# Recognition of a DUF1806 family protein by an antibody Fv

The target was a DUF1806 family protein from Paenibacillus. Its binding site spanned β-strands and neighbouring loops, with hydrophobic side chains lying among charged ones. Every structure and binding outcome described here was computed rather than measured.

Target sequence: MKPLQKIDKKAVGLALETYQGQKAYIHAEVIPGGFLRNISVQIIQTYIAGDGPYRIALRTENEGWIRMENLTDYEIDEQGRLLIAGHDDQGRIMTAFELSLKPFLFGEEV

Starting Fv: VH: QVQLQESGPGLVKPSETLSLTCAVSGYSITHFLYFGWIRQPPGKGLEWIGSINIGGSTNYNPSLKSRVTISVDTSKNQFSLKLSSVTAADTAVYYCAGRQAFEYNKENWGQGTLVTVSS VL: QSVLTQPPSVSAAPGQKVTISCSGSSSFDEGFEVSWYQQLPGTAPKLLIYDNSKRPSGIPDRFSGSKSGTSATLGITGLQTGDEADYYCGTVDFIDQLVFGGGTKLEIK

The predicted pose of the binder on its target:
């Protein structure tokens, strides 16, 4: 996996915009606790705000919102996932957020 | 490449505390979300002992929970296991494992260390 | 209370193929993801397959995985004598506990 780089607000904003109007999949892990795996959402609008650390928001169908805060680093990996991380002042990862147009889970249940 | 290595005494007396450290090299553990311990009694299968996340939240195997402590020391790039009040049934190879952010279900395992509980 | 059931052993000749099954109880088929581990004699377990079917870097494509319903399968083609090992399936259950199958010994005859 490519090393994460510091968030470039314009670059991340443009990357998020590519998800507008599309069905996407989310994996997220948040410290001290929070876990989302392979959540399918229809994204209507995306947002990034702040001057570092940053926050992002996704407006979804049916008046849904997803917000992730205290974000510091990002990357777009070889599989096309948008990876966004938040770190505390000791450098520990506190938020790992993944956004993809492809499901995270392979192998059919149905 | 990320490498994990267990260390600690190979022999522990009954009723004492088994104490192990997992040293991580090639990567900072500040980018890991989970740290875990697994053991394998000789000739038997794998048993999960428990895990701790980078923020200190623990999840322990219920059969061992009262005796287990797992901790993380980011300044030493290490995490640890303590298992109190050991008996011969705790004789096993002990493995540490860690998982980086964005690599869900893709753990790195240590090489294992045998701990024998005997007088 | 999750239980993963594997056959105790399988055998095949060099160059052949085998499959190893992993069958779960009720919590296994609720969308849980399966990993497979190879344990060569005297060594640590090595991750072969994660997320039901994905291979880590360095794992040859003759190792494959799939999951359907309550059952997962590890496939190994082009068997080599160096594949003789114990193979474990594993998953995280709904209360975030890691569960392993009992292991399957692969014998190359």
């Amino acid at each position: 996996m490519k090393p994460l780089q510091k968030i470039d607000k314009k670059a991340v904003g443009l990357a998020l915009e590519t998800y507008q109007g599309q069905k996407a999949y989310i994996h997220a892990e948040v410290i001290p606790g929070g876990f989302l795996r392979n959540i399918s959402v229809q994204i209507i609008q995306t947002y990034i705000a702040g001057d570092g650390p940053y926050r992002i928001a996704l407006r979804t169908e049916n008046e849904g919102w997803i917000r992730m805060e205290n974000l510091t680093d990002y990357e777009i990996d070889e599989q096309g996932r948008l990876l966004i991380a938040g770190h505390d002042d000791q450098g520990r990862i506190m938020t790992a957020f993944e956004l993809s147009l492809k499901p995270f889970l392979f192998g059919e249940e149905v | 490449q990320v490498q994990l290595q267990e260390s600690g005494p190979g022999l522990v007396k009954p009723s004492e505390t088994l104490s192990l450290t997992c040293a991580v090299s090639g990567y900072s553990i500040t980018h890991f979300l989970y740290f875990g311990w697994i053991r394998q009694p000789p000739g038997k299968g794998l048993e999960w002992i428990g895990s701790i996340n980078i923020g200190g939240s623990t999840n322990y195997n219920p059969s061992l929970k009262s005796r287990v402590t797992i901790s993380v020391d980011t300044s030493k790039n290490q995490f640890s296991l303590k298992l109190s009040s050991v008996t011969a049934a705790d004789t096993a190879v002990y493995y540490c494992a860690g998982r980086q952010a964005f690599e869900y279900n893709k753990e790195n395992w240590g090489q294992g260390t045998l701990v024998t509980v005997s007088s | 209370q999750s239980v993963l059931t594997q056959p105790p052993s399988v055998s095949a000749a060099p160059g052949q193929k085998v499959t190893i099954s992993c069958s779960g109880s009720s919590s296994f088929d609720e969308g849980f993801e399966v990993s497979w581990y190879q344990q060569l004699p005297g060594t640590a377990p090595k991750l072969l397959i994660y997320d039901n079917s994905k291979r880590p870097s360095g794992i040859p494509d003759r190792f494959s995985g799939s999951k359907s319903g309550t059952s997962a399968t590890l496939g190994i083609t082009g068997l080599q004598t160096g594949d003789e090992a114990d193979y474990y399936c594993g998953t995280v259950d709904f209360i975030d506990q890691l569960v392993f199958g009992g292991g399957t010994k692969l014998e190359i005859k």

Binder residues are labelled VH or VL, and numbering is sequential along each chain. In the starting model, VH CDR-H1 and CDR-H2 lay against target I31 and I93, CDR-H3 placed aromatic rings on the strands, and VL met target R37 and the C-terminal loop. Each variant was built from and compared with the reference, the best design so far, initially the starting Fv.

## 1. VH T30→L and VH Y104→P

The predicted interaction between the target and the variant carrying VH T30→L and VH Y104→P suffered severely. In the reference, VH T30 of CDR-H1 rested against target G91 and R92 and hydrogen-bonded to the G91 backbone, while VH Y104 of CDR-H3 covered target H27, F35 and R37.

The variant could not be placed reliably on the target. Leucine has no hydroxyl, and proline removes the aromatic ring while constraining the backbone, so either mutation could have contributed.

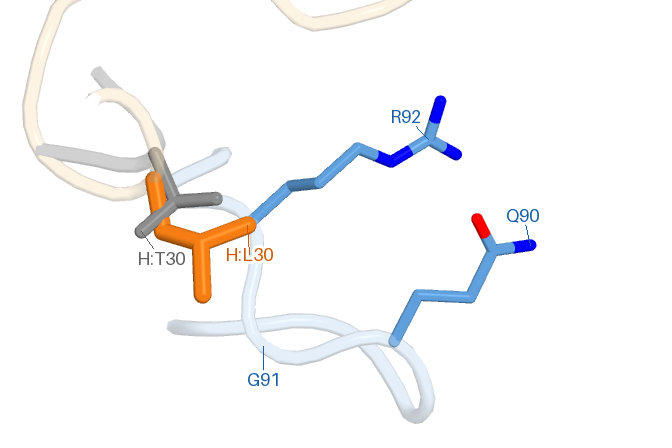
VH T30→L beside target Q90, G91 and R92, with the old side chain in gray, the new one in orange and target residues in blue. The close-ups each come from a single predicted structure, whose polar contacts are dashed; the text follows the consensus of the predictions, so the two can differ.

## 2. VH L33→I and VH Y104→W

Under VH L33→I and VH Y104→W, the modelled interface became much weaker. VH L33 of CDR-H1 had fitted against target E29, I31 and I93, but the variant gave no dependable binding geometry. Both mutations preserved the general character of the side chain, which suggested a problem of shape: isoleucine branches closer to the backbone, and tryptophan needs more room than tyrosine.

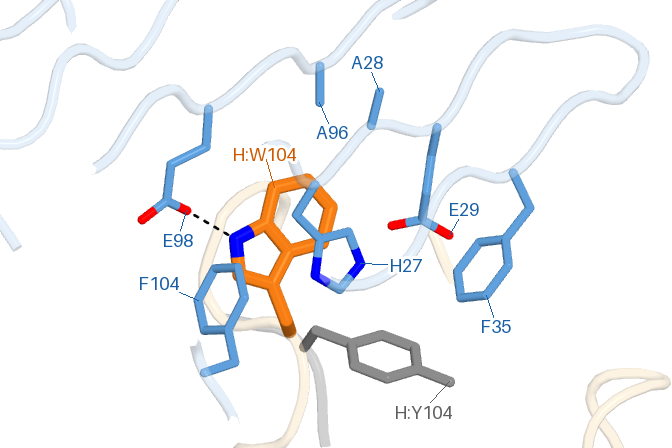
VH Y104→W near target H27, E29 and F35.

## 3. VH L33→H and VH R99→N

Introduced into the binder, VH L33→H and VH R99→N gave a predicted affinity that was badly compromised. Both original residues had met target E29, the leucine through packing and the CDR-H3 arginine through a salt bridge.

The new contacts were undetermined. Neutral asparagine cannot replace the ion pair, and histidine is probably a poorer partner for target I31 and I93, but the two effects could not be separated.

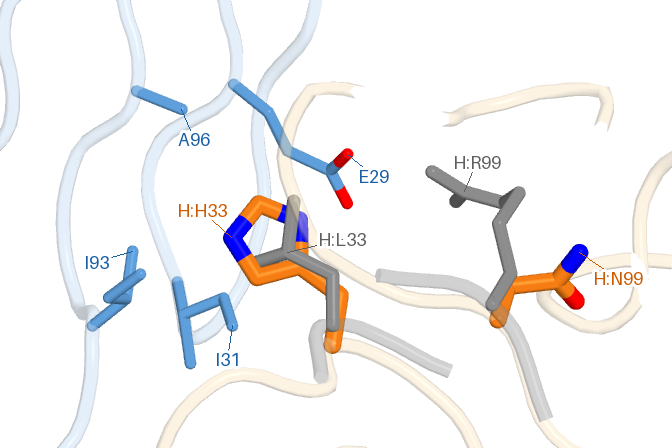
VH L33→H and VH R99→N with target E29, I31 and I93.

## 4. VH T30→R and VH Y104→E

With VH T30→R and VH Y104→E, the computed interaction suffered heavily. No trustworthy complex emerged. Glutamate offered a possible charge partner for target R37, but gave up the broad ring that had also covered target H27 and F35. That loss was a plausible cause, although the effect of arginine at VH 30 remained unknown.

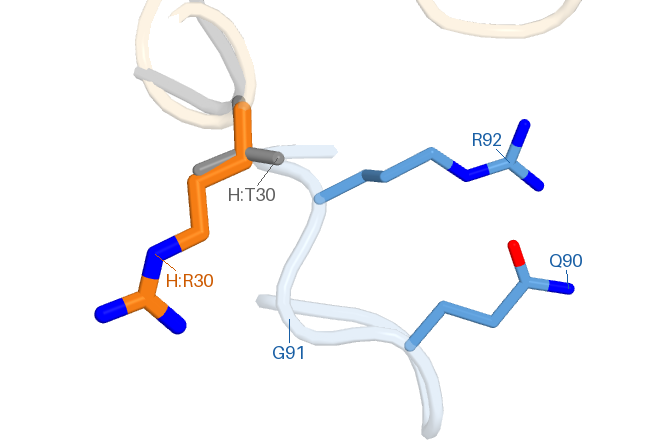
VH T30→R beside target Q90, G91 and R92.

## 5. VH F102→Y and VH Y104→S

Under VH F102→Y and VH Y104→S, the interface was predicted to become far weaker. VH F102 of CDR-H3 had nestled among target M1, L4, L83, A85, A96, F97 and E98, with a backbone hydrogen bond to target R81.

The variant's position was uncertain. A hydroxyl may be costly to bury in this mostly apolar pocket, and serine would supply little of the surface of VH Y104.

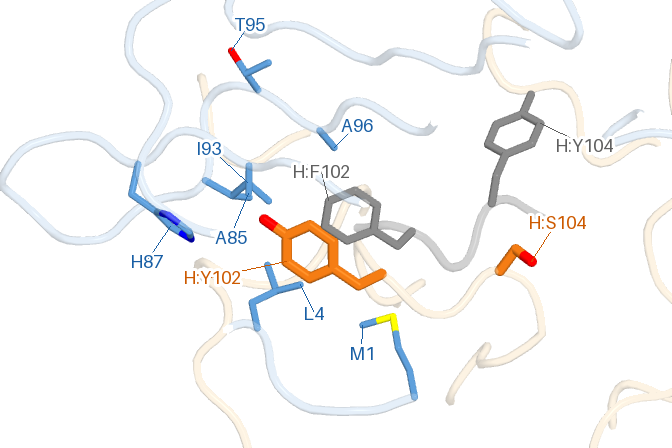
VH F102→Y and VH Y104→S, superimposed on the reference pose, with target M1, L4, A85 and A96.

## 6. VH L33→K and VH Y104→F

Together, VH L33→K and VH Y104→F gave a greatly reduced predicted affinity. The model offered no reliable new contacts. Lysine might have complemented target E29, but would also have brought a charge against apolar target I31 and I93. Phenylalanine removed only the hydroxyl of VH Y104, yet this pairing could not show whether that smaller change was tolerated.

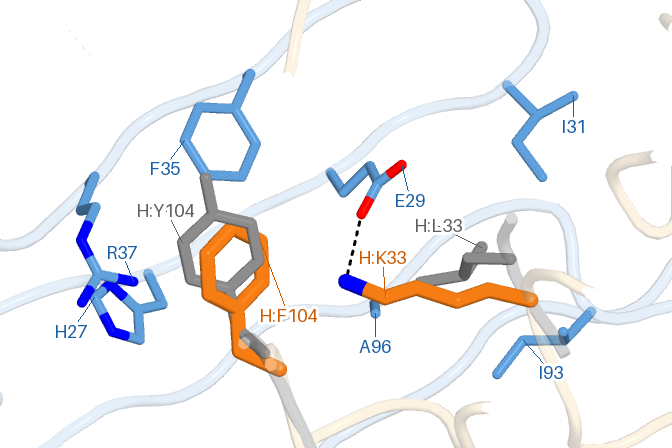
VH Y104→F and VH L33→K with target H27, E29, I31, F35 and R37.

## 7. VH E103→M and VH N105→T

The predicted interaction of the target with the VH E103→M, VH N105→T variant deteriorated sharply. In the reference, VH E103 only grazed target M1, and VH N105 only brushed target R37. These contacts did not explain why the variant lacked a well-defined binding mode. Both positions flank VH Y104, so an altered CDR-H3 conformation was one possibility.

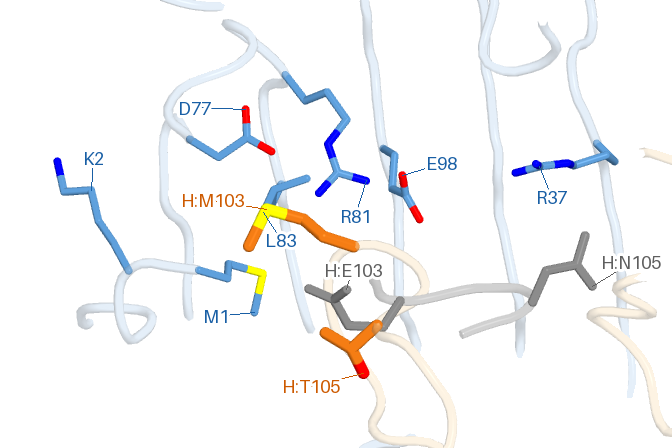
VH E103→M and VH N105→T, overlaid on the reference pose, near target M1, R37 and R81.

## 8. VH F32→T and VH R99→D

Under VH F32→T and VH R99→D, the computed interface weakened greatly. VH F32 of CDR-H1 had made only marginal contact with target I93, whereas VH R99 had paired with target E29. No secure placement was found for the variant. Aspartate would be expected to turn that attraction into repulsion, and losing the phenylalanine may also have unsettled its loop.

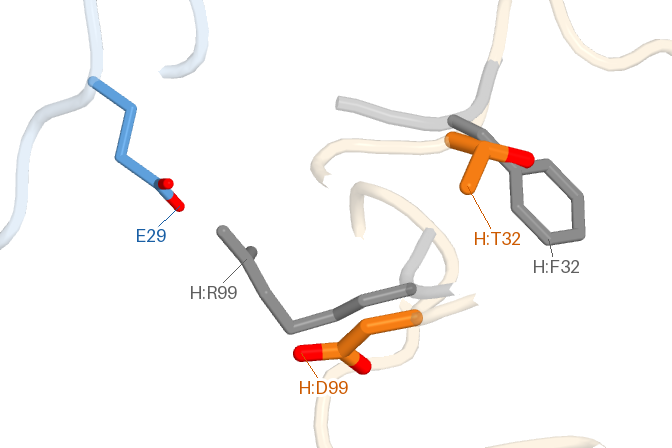
VH R99→D and VH F32→T, superimposed on the reference pose, with target E29.

## 9. VH F102→L and VL G31→V

Placed in the Fv, VH F102→L and VL G31→V severely compromised the expected affinity. The bound arrangement was left in doubt. Leucine is hydrophobic but may fill the pocket around target L4, L83 and A96 less well than a ring. VL G31 had no consistent target contact, although valine could have restricted the CDR-L1 backbone.

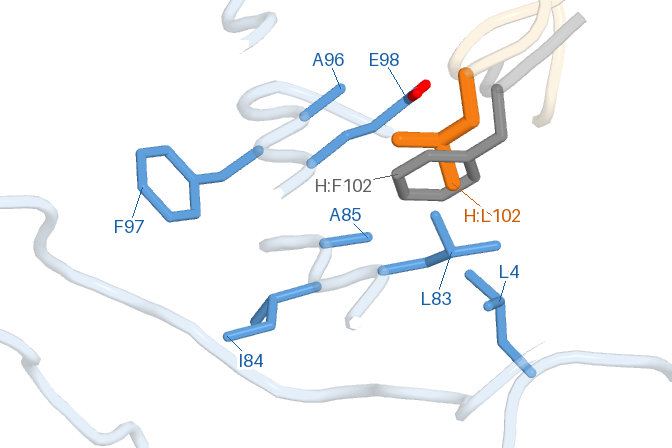
VH F102→L among target L4, L83, A85 and A96.

## 10. VH T30→K and VH Q100→K

The predicted interaction between the target and the variant carrying VH T30→K and VH Q100→K benefited. VH K30 retained the packing against target G91 and R92 and the main-chain hydrogen bond with target I93, while its side-chain hydrogen bond went to the backbone of target Q90 instead of G91. VH 100 made no persistent contact as either glutamine or lysine.

Lysine's long aliphatic stem and terminal amine may suit this target loop, though an indirect contribution from VH K100 could not be excluded. Both mutations entered the reference.

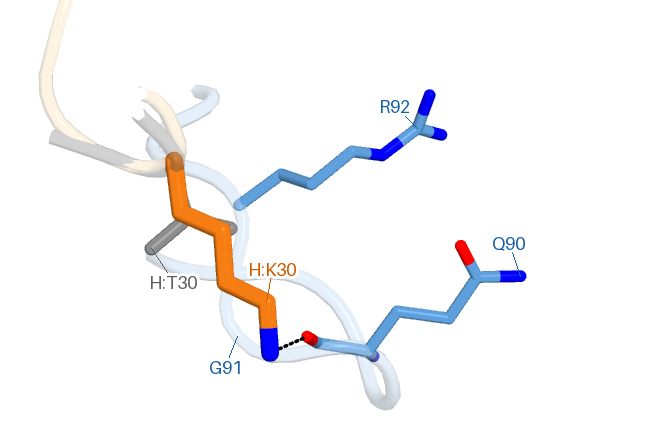
VH T30→K beside target Q90, G91 and R92.

## 11. VH L33→P and VL D51→P

Under VH L33→P and VL D51→P, the modelled interface became far weaker than that of the new reference. VL D51 of CDR-L2 had formed a salt bridge with target R37 and leaned on target L105, while VH L33 had lain against target E29, I31 and I93.

The variant had no convincing bound structure. It lacked the carboxylate for that bridge, and proline may have distorted either loop.

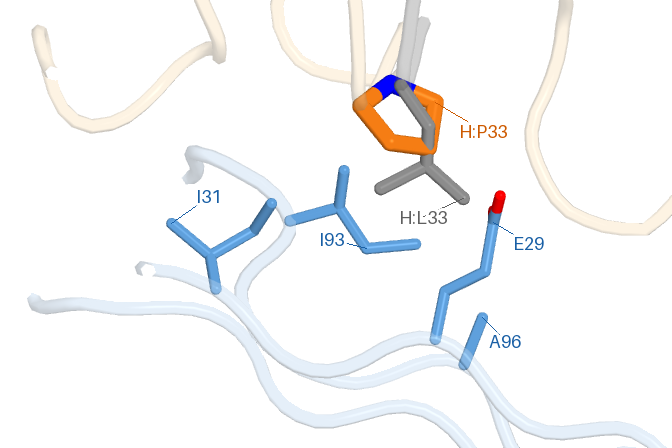
VH L33→P with target E29, I31 and I93.

## 12. VH K30→E and VH F102→K

Introduced together, VH K30→E and VH F102→K gave a much lower predicted affinity. New contacts could not be assigned. A glutamate carboxylate cannot donate the hydrogen bond that VH K30 had made to target Q90, and lysine at VH 102 would probably pay a high desolvation cost in the hydrophobic pocket.

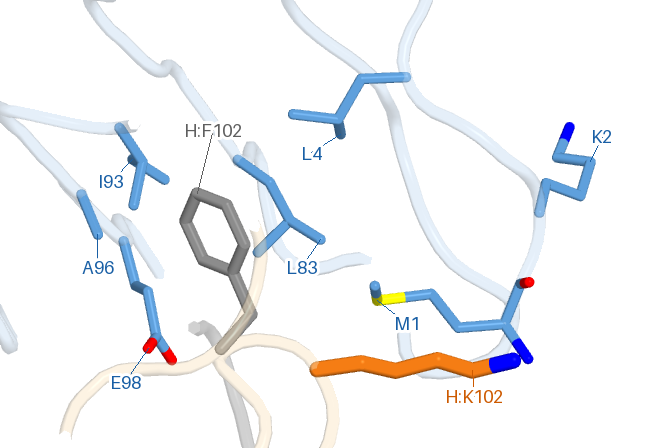
VH F102→K, overlaid on the reference pose, with target M1, L4, L83 and E98.

## 13. VH G55→L and VL E33→L

With VH G55→L and VL E33→L, the computed interaction suffered greatly. VH G55 of CDR-H2 had scarcely reached target I31, whereas leucine packed against target I31, P32 and M94. In CDR-L1, however, the salt bridge from VL E33 to target R37 gave way to glancing contacts with target R37 and L105. VH N53 also lost a hydrogen bond to the target P32 backbone.

The added hydrophobic contact apparently did not repay the polar losses.

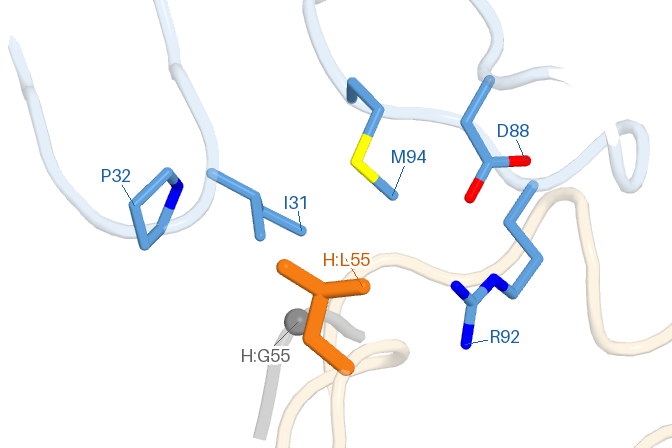
VH G55→L near target I31, P32 and M94.

## 14. VH N53→L and VH Y104→T

Under VH N53→L and VH Y104→T, the interface was expected to become much weaker. VH N53 of CDR-H2 had touched target I31 and hydrogen-bonded to target P32, a bond that leucine's side chain cannot make. Threonine seemed too small to span target H27, F35 and R37. Both explanations remained inferences, because the variant's orientation was unresolved.

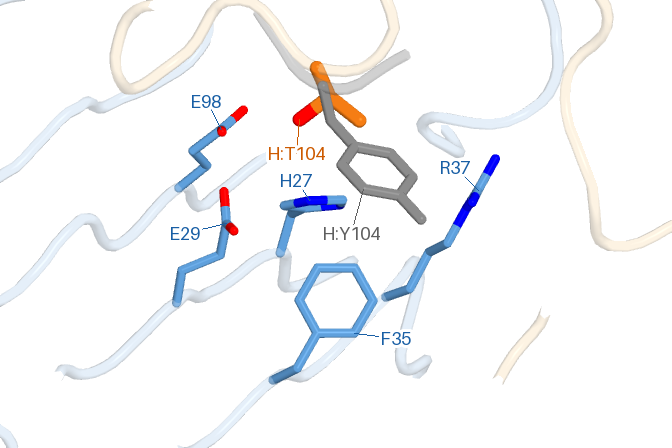
VH Y104→T with target H27, F35 and R37.

## 15. VH F32→Y and VH F102→A

In the binder, VH F32→Y and VH F102→A left the predicted affinity severely compromised. No reliable complex was obtained. Alanine would leave the pocket around target L4, L83 and A96 largely empty. This seemed a likelier cause than an added hydroxyl at VH 32, which had only skimmed target I93, but neither was tested alone.

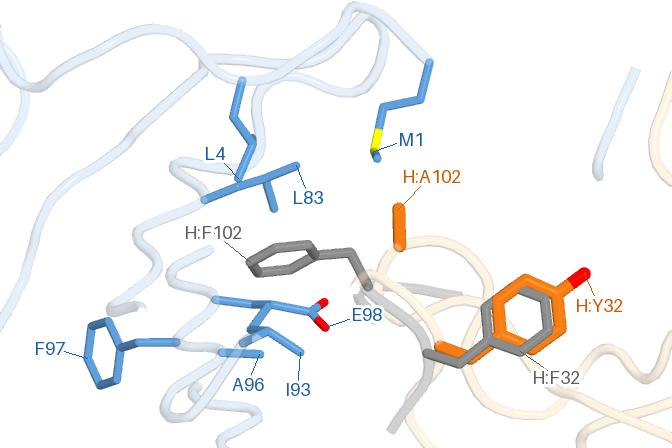
VH F102→A and VH F32→Y, superimposed on the reference pose, with target L4, L83, I93 and A96.

## 16. VH H31→E and VL E30→K

The modelled interaction between the target and the variant carrying VH H31→E and VL E30→K benefited. VH H31 of CDR-H1 had lightly touched target H87, G91 and I93, whereas glutamate packed against H87 and hydrogen-bonded to it. VL 30 had no stable target contact before or after. Elsewhere, VL S53 gained a hydrogen bond to the target G107 backbone.

A carboxylate is a good acceptor for an imidazole NH, which offered a plausible explanation, although the VL mutation may have helped indirectly. Both mutations were carried forward.

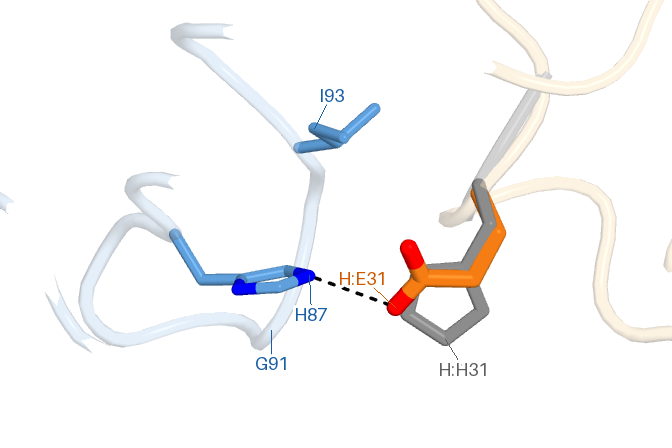
VH H31→E beside target H87, G91 and I93.

## The resulting design

Variant 16 was the best design overall and was predicted to bind better than the starting Fv. It carried VH T30→K, VH H31→E, VH Q100→K and VL E30→K, and its interface was modelled with confidence.

Final Fv: VH: QVQLQESGPGLVKPSETLSLTCAVSGYSIKEFLYFGWIRQPPGKGLEWIGSINIGGSTNYNPSLKSRVTISVDTSKNQFSLKLSSVTAADTAVYYCAGRKAFEYNKENWGQGTLVTVSS VL: QSVLTQPPSVSAAPGQKVTISCSGSSSFDKGFEVSWYQQLPGTAPKLLIYDNSKRPSGIPDRFSGSKSGTSATLGITGLQTGDEADYYCGTVDFIDQLVFGGGTKLEIK

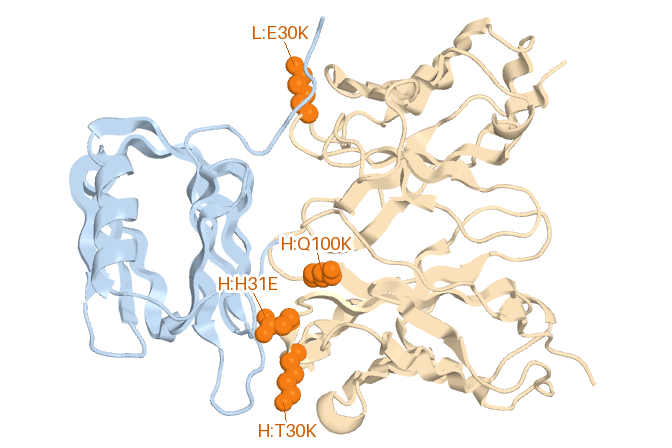
The whole final complex, with the target in pale blue, the binder in pale orange and the side chains that differ from the start as orange spheres.

## What the target wants from a binder

The predictions favored a closely fitted hydrophobic core: phenylalanine at VH 102 in the pocket around target L4, L83 and A96, tyrosine at VH 104 across target H27, F35 and R37, and aliphatic VH L33 and VH I54 against target I31 and I93. Beside this core they favored complementary charges, with VH R99 facing target E29, and VL E33 and VL D51 facing target R37.

At the rim, the favored designs offered hydrogen bonds, from VH K30 to target Q90, VH E31 to target H87, VH N53 to target P32, and VL N52 and VL S53 to the target's C-terminal loop. Both predicted gains paired a polar CDR-H1 mutation with a new lysine that made no lasting target contact.

The predictions argued against replacing the CDR-H3 aromatics or VH L33, removing salt-bridge partners, or changing both neighbours of VH Y104. Because mutations always came in pairs, these preferences described the pattern more firmly than any single substitution.